Changing an antibody's side chains against 8-oxo-dGTP diphosphatase

The antibody fragment in this study covered a mixed surface on bacterial 8-oxo-dGTP diphosphatase, where loops, strands and a helical stretch brought glutamates together with aromatic and aliphatic side chains. All structures and outcomes here were computed by a prediction model, and none was measured.

Target sequence: MIHVSAAIIKKETGEILICQRGAGGVCEYLWEFPGGKLEPGETSEECLLRECREELGIEIMVQELFAQTTYAYPEITIAFSFFRAKLIQGEPKAEVHESIKWVLPVELKFYEFCPADVAVVERLLVNQ

Starting antibody: VH: QVQLVESGAEVKKPGSSVKVSCKASGGSFRSLIISWVRQAPGQGPEWMGGIYPSLGYTKYAPKFQGRVTITADDFAGTVYMELSSLRSEDTAMYYCAKRTRTRKGGYLDVWGKGTTVTVSS VL: QSVLTQPPSVSAAPGQKVTISCSGSSSIMGHFSLSWYQQLPGTAPKLLIYDNNKRPSGIPDRFSGSKSGTSATLGITGLQTGDEADYYCGTRPEGVSGYMVFGGGTKLTVL

Computed backbone of the complex, before any changes:
């Protein structure tokens, strides 16, 4: 089983960062929360800090666990941990992603998400 | 080029179930996104649901939730749609179609020829 | 009833131009791109226009599309008797899952 951590990054305006996957691959053009696979010996928080620096060029403060879910792809099951986070420094850049956006929680309904993220998005639409 | 072929026409009694197959060829089956769309006589198309075989993910239109099941067999290159508790209103042409995703949504670019399901006593 | 509204029919003579409208609420049409489908008598629907205004390979440029806000238009110039068909708009409404919805269709008669 693979472990992935993802961050629900909020800035002071209340907007949440979402990222669009590029062409190719299983979630082509679908939206997701930023994150990645844990490396050996890495905590979820260390993973999120590394991934945000590498893929987005930002510094975040990881906060509480928001949700855990498991998604069974045909070939592998992935365990996801979604953490709330705050943007501390930097402006995110779409160097890896097809697109990135800051959106209010109510705006999440304008985006099609990877299946693993759907339940988290639905919870955010209700709870903010 | 991707080609889609549905199974043959069926006549069913009310209350029974029907399972229609859609054989896909001419591409990578795992990369396909297949929708099922029906069309009653004299009416427009009605999206029933879709399957993303590479993601193991299905989605159903709310109207059909609980009555429709869409599955895939990767080895056979085939998608199935099963509609249960049939009524006369389910008499329609049933199509499978390939969805292409884009940054702005998506569209159905390849359609099968369709198959008729007739529900009568 | 369809959540996308189209006129039930339009007609024109060979060589003329027609337009076919498609409209809906902002939650249905306000965010994602729209496609058009042609259904010739006795056949399956066929993609005619995608991403509001783009033609697939093999579709002649006398077919055109546009979309503004919650309204879309299919234009057909130089009408031919072979254009006599049903025409449907289709789009994805807002929401986290990939639904599709279609219009009720417009029957084009070439007189």
């Amino acid at each position: 089983m693979i472990h992935v951590s993802a961050a629900i990054i909020k800035k002071e305006t209340g907007e949440i960062l979402i990222c669009q996957r590029g062409a190719g691959g299983v979630c082509e053009y679908l939206w997701e929360f930023p994150g990645g696979k844990l490396e050996p010996g890495e905590t979820s928080e260390e993973c999120l800090l590394r991934e945000c620096r590498e893929e987005l060029g930002i510094e975040i403060m990881v906060q509480e666990l928001f949700a855990q879910t498991t998604y069974a792809y045909p070939e592998i099951t992935i365990a996801f941990s979604f953490f709330r986070a705050k943007l501390i420094q930097g402006e995110p850049k779409a160097e890896v992603h097809e697109s990135i956006k800051w959106v209010l929680p109510v705006e999440l309904k304008f985006y099609e998400f990877c299946p693993a993220d759907v339940a988290v998005v639905e919870r955010l639409l209700v709870n903010q | 080029q991707v080609q889609l072929v549905e199974s043959g026409a069926e006549v069913k009694k009310p209350g029974s179930s029907v399972k229609v197959s859609c054989k896909a060829s001419g591409g990578s089956f795992r990369s396909l996104i297949i929708s099922w769309v029906r069309q009653a006589p004299g009416q427009g198309p009605e999206w029933m649901g879709g399957i993303y075989p590479s993601l193991g993910y299905t989605k159903y239109a709310p109207k059909f939730q609980g009555r429709v099941t869409i599955t895939a067999d990767d080895f056979a290159g085939t998608v199935y749609m099963e509609l249960s508790s049939l009524r006369s209103e389910d008499t329609a042409m049933y199509y499978c179609a390939k969805r292409t995703r884009t940054r702005k949504g998506g569209y159905l670019d390849v359609w099968g020829k369709g198959t008729t399901v007739t529900v009568s006593s | 009833q369809s959540v996308l509204t189209q006129p039930p029919s339009v007609s024109a003579a060979p060589g003329q131009k027609v337009t076919i409208s498609c409209s809906g609420s902002s939650s249905i049409m306000g965010h994602f791109s729209l496609s058009w489908y042609q259904q010739l008598p006795g056949t399956a629907p066929k993609l005619l226009i995608y991403d509001n205004n783009k033609r697939p390979s093999g579709i002649p440029d006398r077919f055109s599309g546009s979309k503004s806000g919650t309204s879309a238009t299919l234009g057909i110039t130089g009408l031919q008797t072979g254009d006599e068909a049903d025409y449907y708009c289709g789009t994805r409404p807002e929401g986290v899952s990939g639904y599709m919805v279609f219009g009720g269709g417009t029957k084009l008669t070439v007189l």

Residues are numbered sequentially along each chain, without an antibody numbering scheme. At the start, the heavy-chain loop CDR-H2 lay against the target's Val26, Tyr71, Tyr73 and Pro115, while CDR-H3 reached Glu28 to Leu30, Glu98 and Glu112. The light chain covered the target's Lys109, Phe110, Glu112, Val121 and Glu122. Each trial modified the best design so far, called the reference, and was compared with it.

Trial 1 made the heavy-chain changes P53S and S54H in CDR-H2. Pro53 had grazed the target's Pro74, and Ser54 had lightly touched its Val26, Tyr73 and Pro74. The variant was predicted to bind much worse and was discarded. It could not be placed reliably on the target. Histidine may have been too bulky here, or losing proline may have loosened the loop.

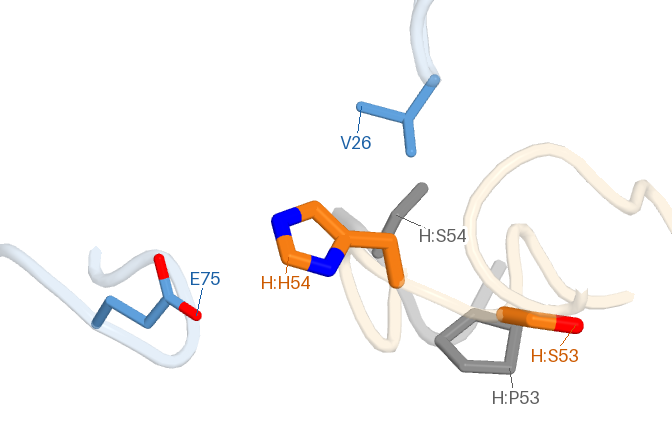
Heavy-chain S54H and P53S near target Val26 and Glu75, with old side chains gray, new ones orange and target residues blue. Each close-up shows one of several predicted models, with close polar atoms joined by dashes; a bond that most other predictions lack is treated as absent in the text.

Trial 2 combined heavy-chain Y52K and L55Y. Tyr52 had hydrogen-bonded to the target's Glu112, and Leu55 had rested on its Val26, Tyr73 and Pro115. The pair was predicted to be harmful, so the reference stayed. No trustworthy pose emerged to show which change mattered. Lysine could in principle pair with glutamate, but it lacks the rigid ring that may have supported this loop.

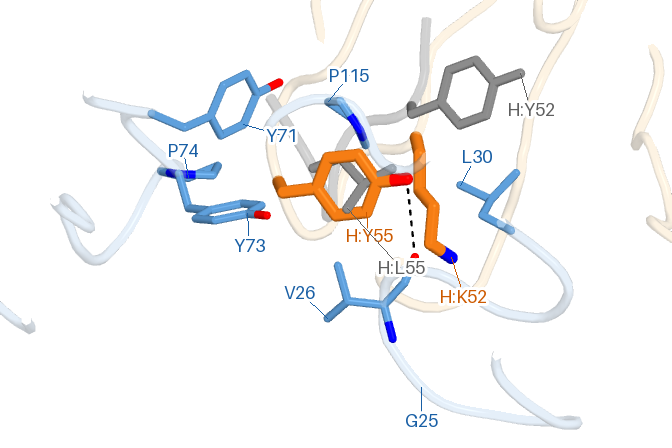
Heavy-chain L55Y and Y52K beside target Val26, Tyr71, Tyr73 and Pro115.

Trial 3 tried heavy-chain P53K and S54A, again replacing the proline and serine that skimmed the target around Pro74. This design was predicted to bind better and became the reference. Lys53 still only brushed Pro74, but Ala54 packed against the target's Val26. Heavy-chain Arg103 gained a hydrogen bond with target Gln20 involving the backbone, while the Tyr52–Glu112 bond and the Leu55–Tyr73 contact were lost. A small nonpolar group probably suited the space beside Val26, although the two changes were not separated. Proline was evidently dispensable.

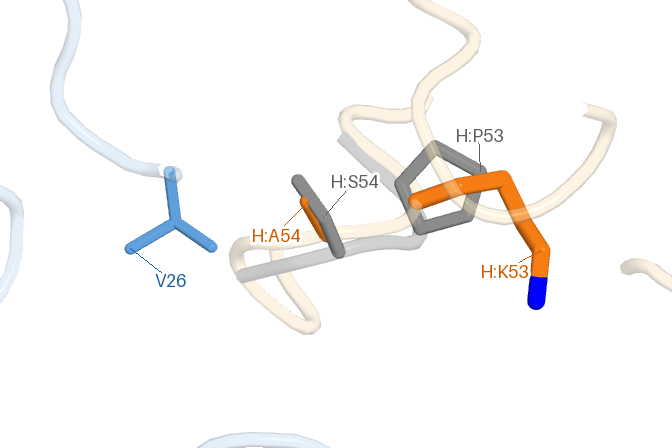
Heavy-chain S54A and P53K near target Val26.

Trial 4 brought together heavy-chain T58I and light-chain L34F, P93A and E94P. Of the old residues, only Glu94 in CDR-L3 had steadily touched the target, packing on Lys109 and Phe110 and forming a salt bridge with Lys109. The set was predicted to stabilize the complex, and all four changes were carried forward. Pro94 kept the packing without the salt bridge, and the other three stayed out of steady contact. In the light chain, Ser27 now met the target's Phe110, Arg92 bonded to that residue's backbone while losing its salt bridge to Glu112, and Ser97 bonded to Glu112. Contacts with target Tyr111 and Phe113 were lost. Moving the proline may have reshaped CDR-L3 favorably, but no single change could be credited.

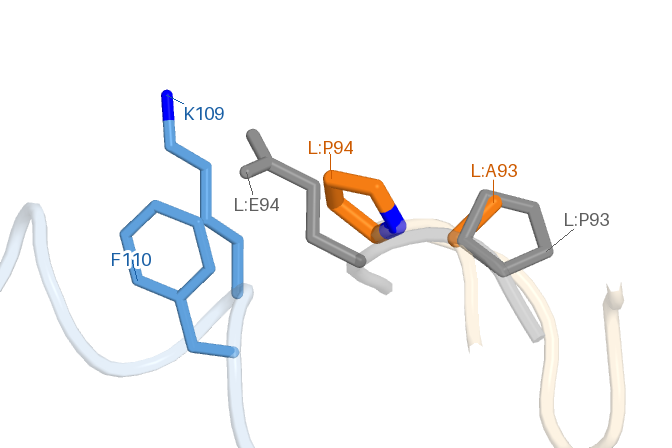
Light-chain E94P and P93A beside target Lys109 and Phe110.

Trial 5 paired heavy-chain L55F with light-chain S97H. Leu55 had packed on the target's Val26 and Pro115, with a backbone hydrogen bond to Tyr71, and Ser97 had bonded to its Glu112. The changes were predicted to be harmless but brought no gain, and were not kept. Phe55 spread onto the target's Cys27, Tyr71 and Tyr73, His97 bonded to Glu122 instead, and heavy-chain Lys59 formed a salt bridge with Glu112. The nonpolar patch apparently had room for a ring, though wider contact did not improve the pair.

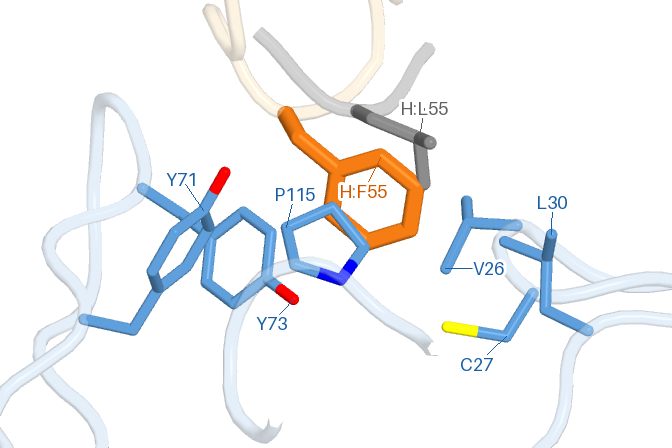
Heavy-chain L55F among target Val26, Cys27, Tyr71, Tyr73 and Pro115.

Trial 6 replaced two arginines, through heavy-chain R101L and light-chain R92D. Arg101 in CDR-H3 had bonded to the backbone of the target's Val26 and Glu28 and lain against Leu30. Arg92 had bonded to the backbone of target Phe110 and packed on Glu112. The result was far inferior by the score and was dropped. The model found no dependable binding position. An aspartate near Glu112 would be expected to repel it and could not donate arginine's hydrogen bond, but the leucine's share remained unknown.

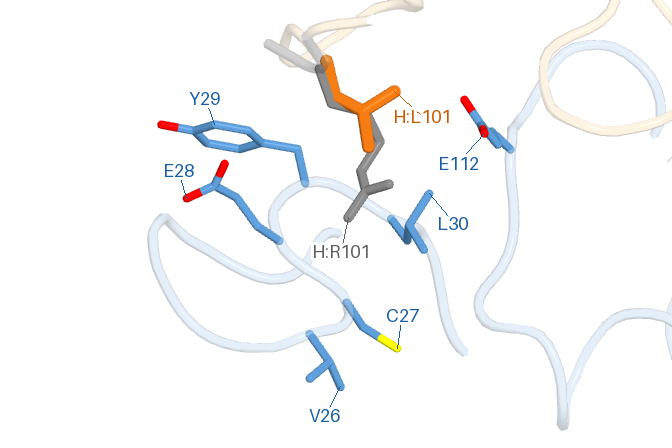
Heavy-chain R101L, overlaid on the reference pose, near target Val26, Glu28, Leu30 and Glu112.

Trial 7 introduced heavy-chain G56L, R99H and R103E with light-chain G98L. Gly56 had skimmed the target's Tyr71 and Pro74, and Gly98 its Glu112. Arg99 had formed a salt bridge with target Glu112, while Arg103 had formed one with Glu98 and also engaged Gln20 and Tyr29. Predicted binding was much worse, leaving the reference in place. The pose was too uncertain to read. Removing both salt-bridging arginines and pointing a glutamate at Glu98 was a likely cause, and leucines may also have crowded the glycine positions.

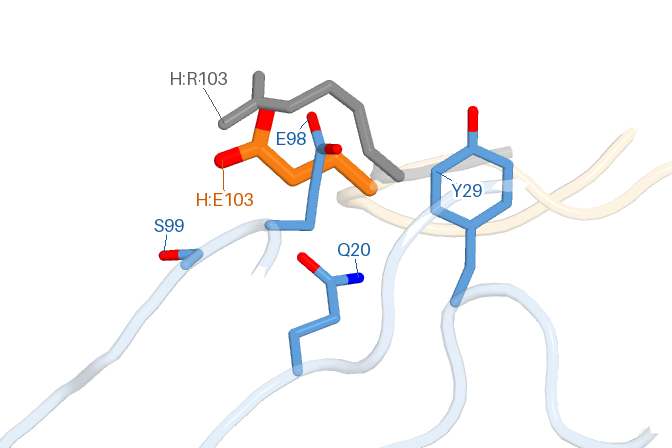
Heavy-chain R103E near target Gln20, Tyr29, Glu98 and Ser99.

Trial 8 placed aromatic rings in the heavy chain with L55W and R101Y. Leu55 had sat on the target's Val26 and Pro115, and Arg101 had held the backbone of its Val26 and Glu28. The variant was about level with the reference by the score and was not adopted. Trp55 covered a broad patch extending to target Phe80 and Ala116, and Tyr101 packed on Leu30 and hydrogen-bonded to Glu112. Light-chain Arg92 lost its bond to Phe110. Gains and losses may have cancelled, but Arg101 was apparently replaceable.

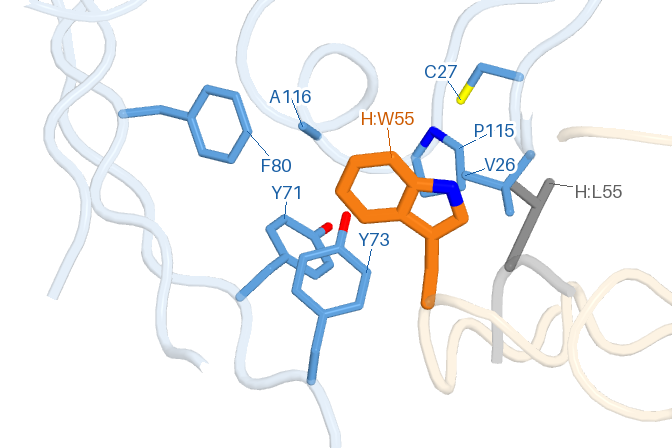
Heavy-chain L55W among target Val26, Tyr71, Tyr73, Phe80, Pro115 and Ala116.

Trial 9 made the light-chain changes F32R and G98F. Phe32 in CDR-L1 had packed on the target's Phe110, and Gly98 had lain at the edge of its Glu112. Together they were predicted to destabilize the complex severely, and were rejected. The antibody shifted to a different pose, with Arg32 pairing with target Glu39 and Phe98 lying on Arg53 and Glu54. Losing an aromatic partner for Phe110, or filling the glycine's space, probably spoiled the original fit.

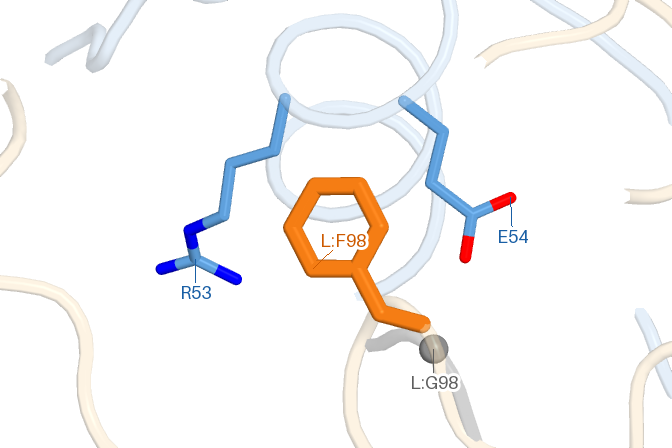
Light-chain G98F, with the two binders superimposed, near target Arg53 and Glu54.

Trial 10 combined heavy-chain A54M and L55Y with light-chain H31F and R92Q. Ala54 and Leu55 had both packed on the target's Val26, His31 had rested on its Phe110, and Arg92 had bonded to the Phe110 backbone. This variant was predicted to bind far worse and was set aside. Tyr55 and Phe31 still packed on their patches, but Met54 made only glancing contact and Gln92 bonded to Glu112 instead. Heavy-chain Arg101 lost its bond to Val26. As trials 1 and 6 had hinted, bulk at position 54 or the loss of Arg92 could have been responsible.

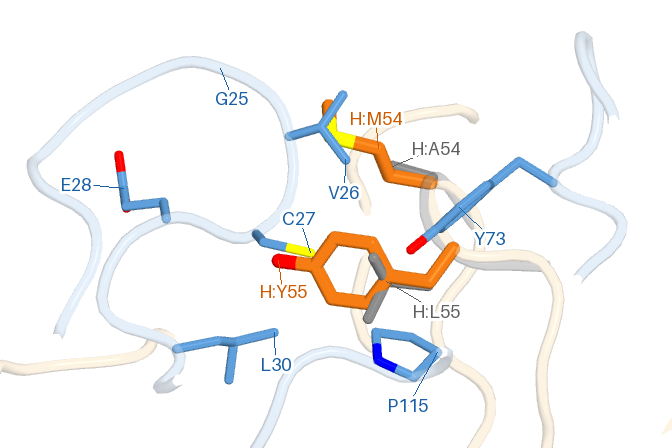
Heavy-chain L55Y and A54M near target Gly25, Val26, Cys27, Leu30 and Pro115.

Trial 11 tested heavy-chain R103F with light-chain H31M. Arg103 had engaged the target's Gln20, Tyr29 and Glu98, and His31 had touched its Phe110. The changes were predicted to be very harmful and went no further. No convincing complex was modelled. Phenylalanine could not replace the salt bridge to Glu98, and methionine took a ring away from Phe110, so either might have contributed.

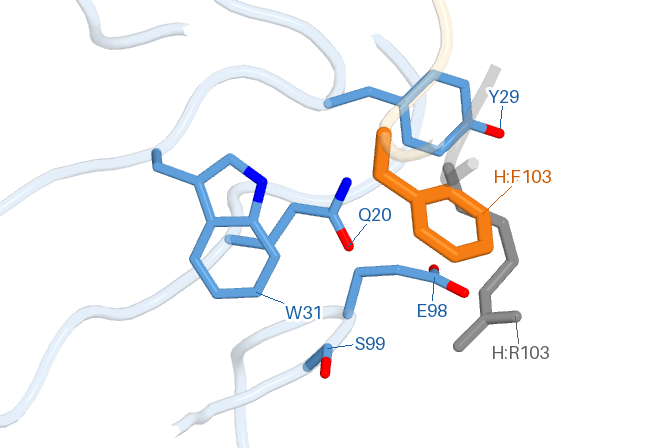
Heavy-chain R103F, overlaid on the reference pose, near target Gln20, Tyr29, Trp31 and Glu98.

Trial 12 made heavy-chain Y57D and R101H. Tyr57 had packed on the target's Pro115, and Arg101 had contacted its Val26, Glu28 and Leu30. By the score, the variant was greatly inferior, and the reference stood. Its placement on the target was unresolved. Since Arg101 had been replaced without net cost in trial 8, suspicion fell more on Asp57, which exchanged a ring suited to proline for a negative charge near an acidic surface.

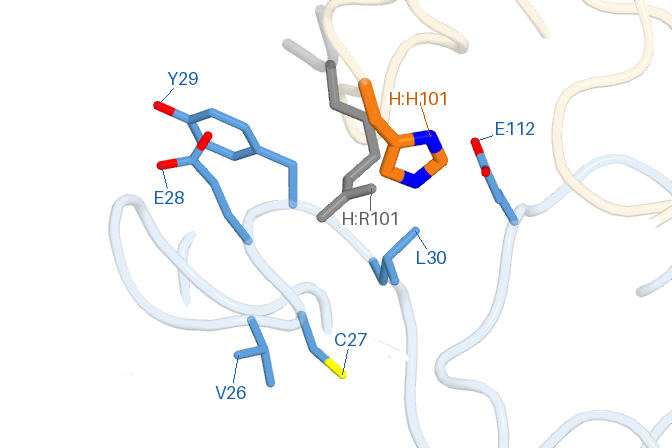
Heavy-chain R101H, overlaid on the reference pose, near target Val26, Glu28, Leu30 and Glu112.

Trial 13 joined heavy-chain R103M to light-chain P94D. Arg103 had lain on the target's Tyr29 and paired with Glu98, while Pro94 had packed on its Lys109 and Phe110. The design was predicted to bind worse and was not retained. Met103 preserved the packing and the backbone bond with Gln20 but lacked the salt bridge, and Asp94 hardly reached Lys109. Light-chain Val96 gained contacts as Ser97 lost Glu112. Every variant lacking Arg103 had fallen behind, suggesting that its charge mattered, though each carried other changes.

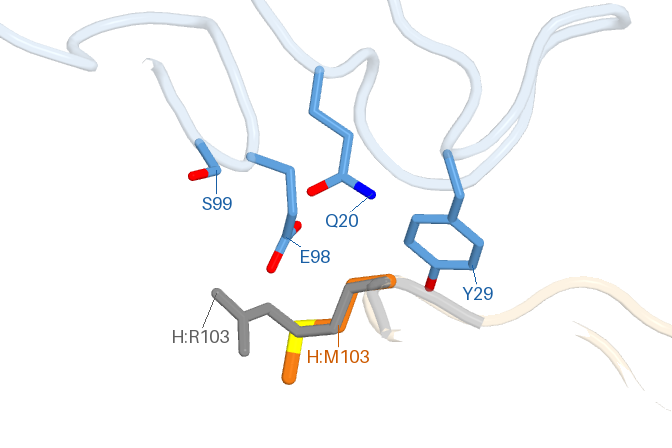
Heavy-chain R103M near target Gln20, Tyr29, Glu98 and Ser99.

Trial 14 combined heavy-chain R101I with light-chain H31W. Arg101 had bonded to the backbone of the target's Val26 and Glu28, and His31 had packed only on its Phe110. The pair was predicted to be helpful and became the reference. Trp31 spanned the target's Glu107, Phe110 and Tyr111, whereas Ile101 made only light contacts, and light-chain Ser97 lost its bond to Glu112. The broad indole ring plausibly covered more of this patch than histidine, phenylalanine or methionine could, although its effect was not isolated.

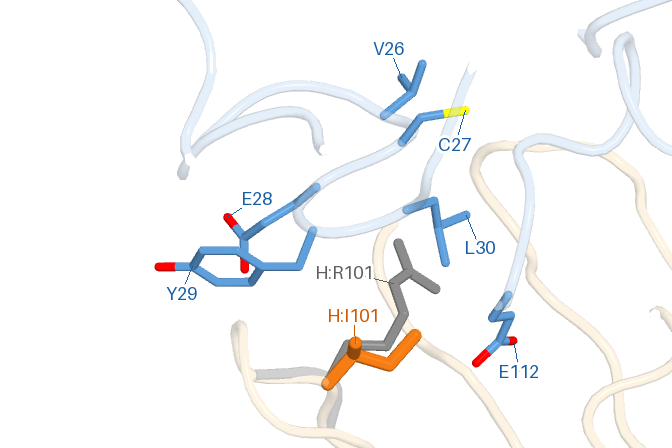
Heavy-chain R101I near target Val26, Glu28, Tyr29, Leu30 and Glu112.

That design was the best overall and was predicted to bind far better than the start, with a confidently modelled interface. It carried heavy-chain P53K, S54A, T58I and R101I, and light-chain H31W, L34F, P93A and E94P.

Final antibody: VH: QVQLVESGAEVKKPGSSVKVSCKASGGSFRSLIISWVRQAPGQGPEWMGGIYKALGYIKYAPKFQGRVTITADDFAGTVYMELSSLRSEDTAMYYCAKRTITRKGGYLDVWGKGTTVTVSS VL: QSVLTQPPSVSAAPGQKVTISCSGSSSIMGWFSFSWYQQLPGTAPKLLIYDNNKRPSGIPDRFSGSKSGTSATLGITGLQTGDEADYYCGTRAPGVSGYMVFGGGTKLTVL

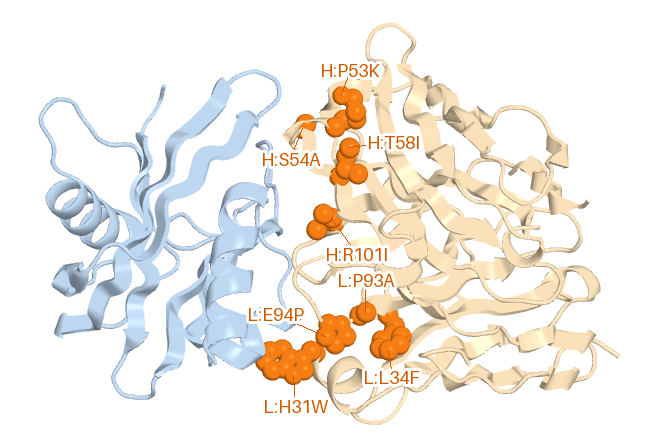
The whole final complex, with the target pale blue, the antibody pale orange and side chains that differ from the start as orange spheres.

The predictions favored positive charge opposite the target's glutamates, with heavy-chain Arg103 facing Glu98 and heavy-chain Arg99 and Lys59 facing Glu112, which also accepted a hydrogen bond from heavy-chain Tyr52. Around the target's Phe110 they favored light-chain rings, namely Trp31, Phe32 and Pro94, with Arg92 bonding to the backbone and Val96 packing on target Val118, Val121 and Glu122. The target's Val26 and Pro115 patch suited a small residue at heavy-chain 54, a hydrophobic one at 55 and tyrosine at 57. Larger rings at 55 brought no net gain, and heavy-chain 101 did not need arginine.

With the caution that changes always came in groups, the predictions argued against acidic residues at heavy-chain 57 and 103 or light-chain 92, against losing Arg103, Arg92 or Phe32, and against bulk at heavy-chain Ala54 and Gly56 or light-chain Gly98.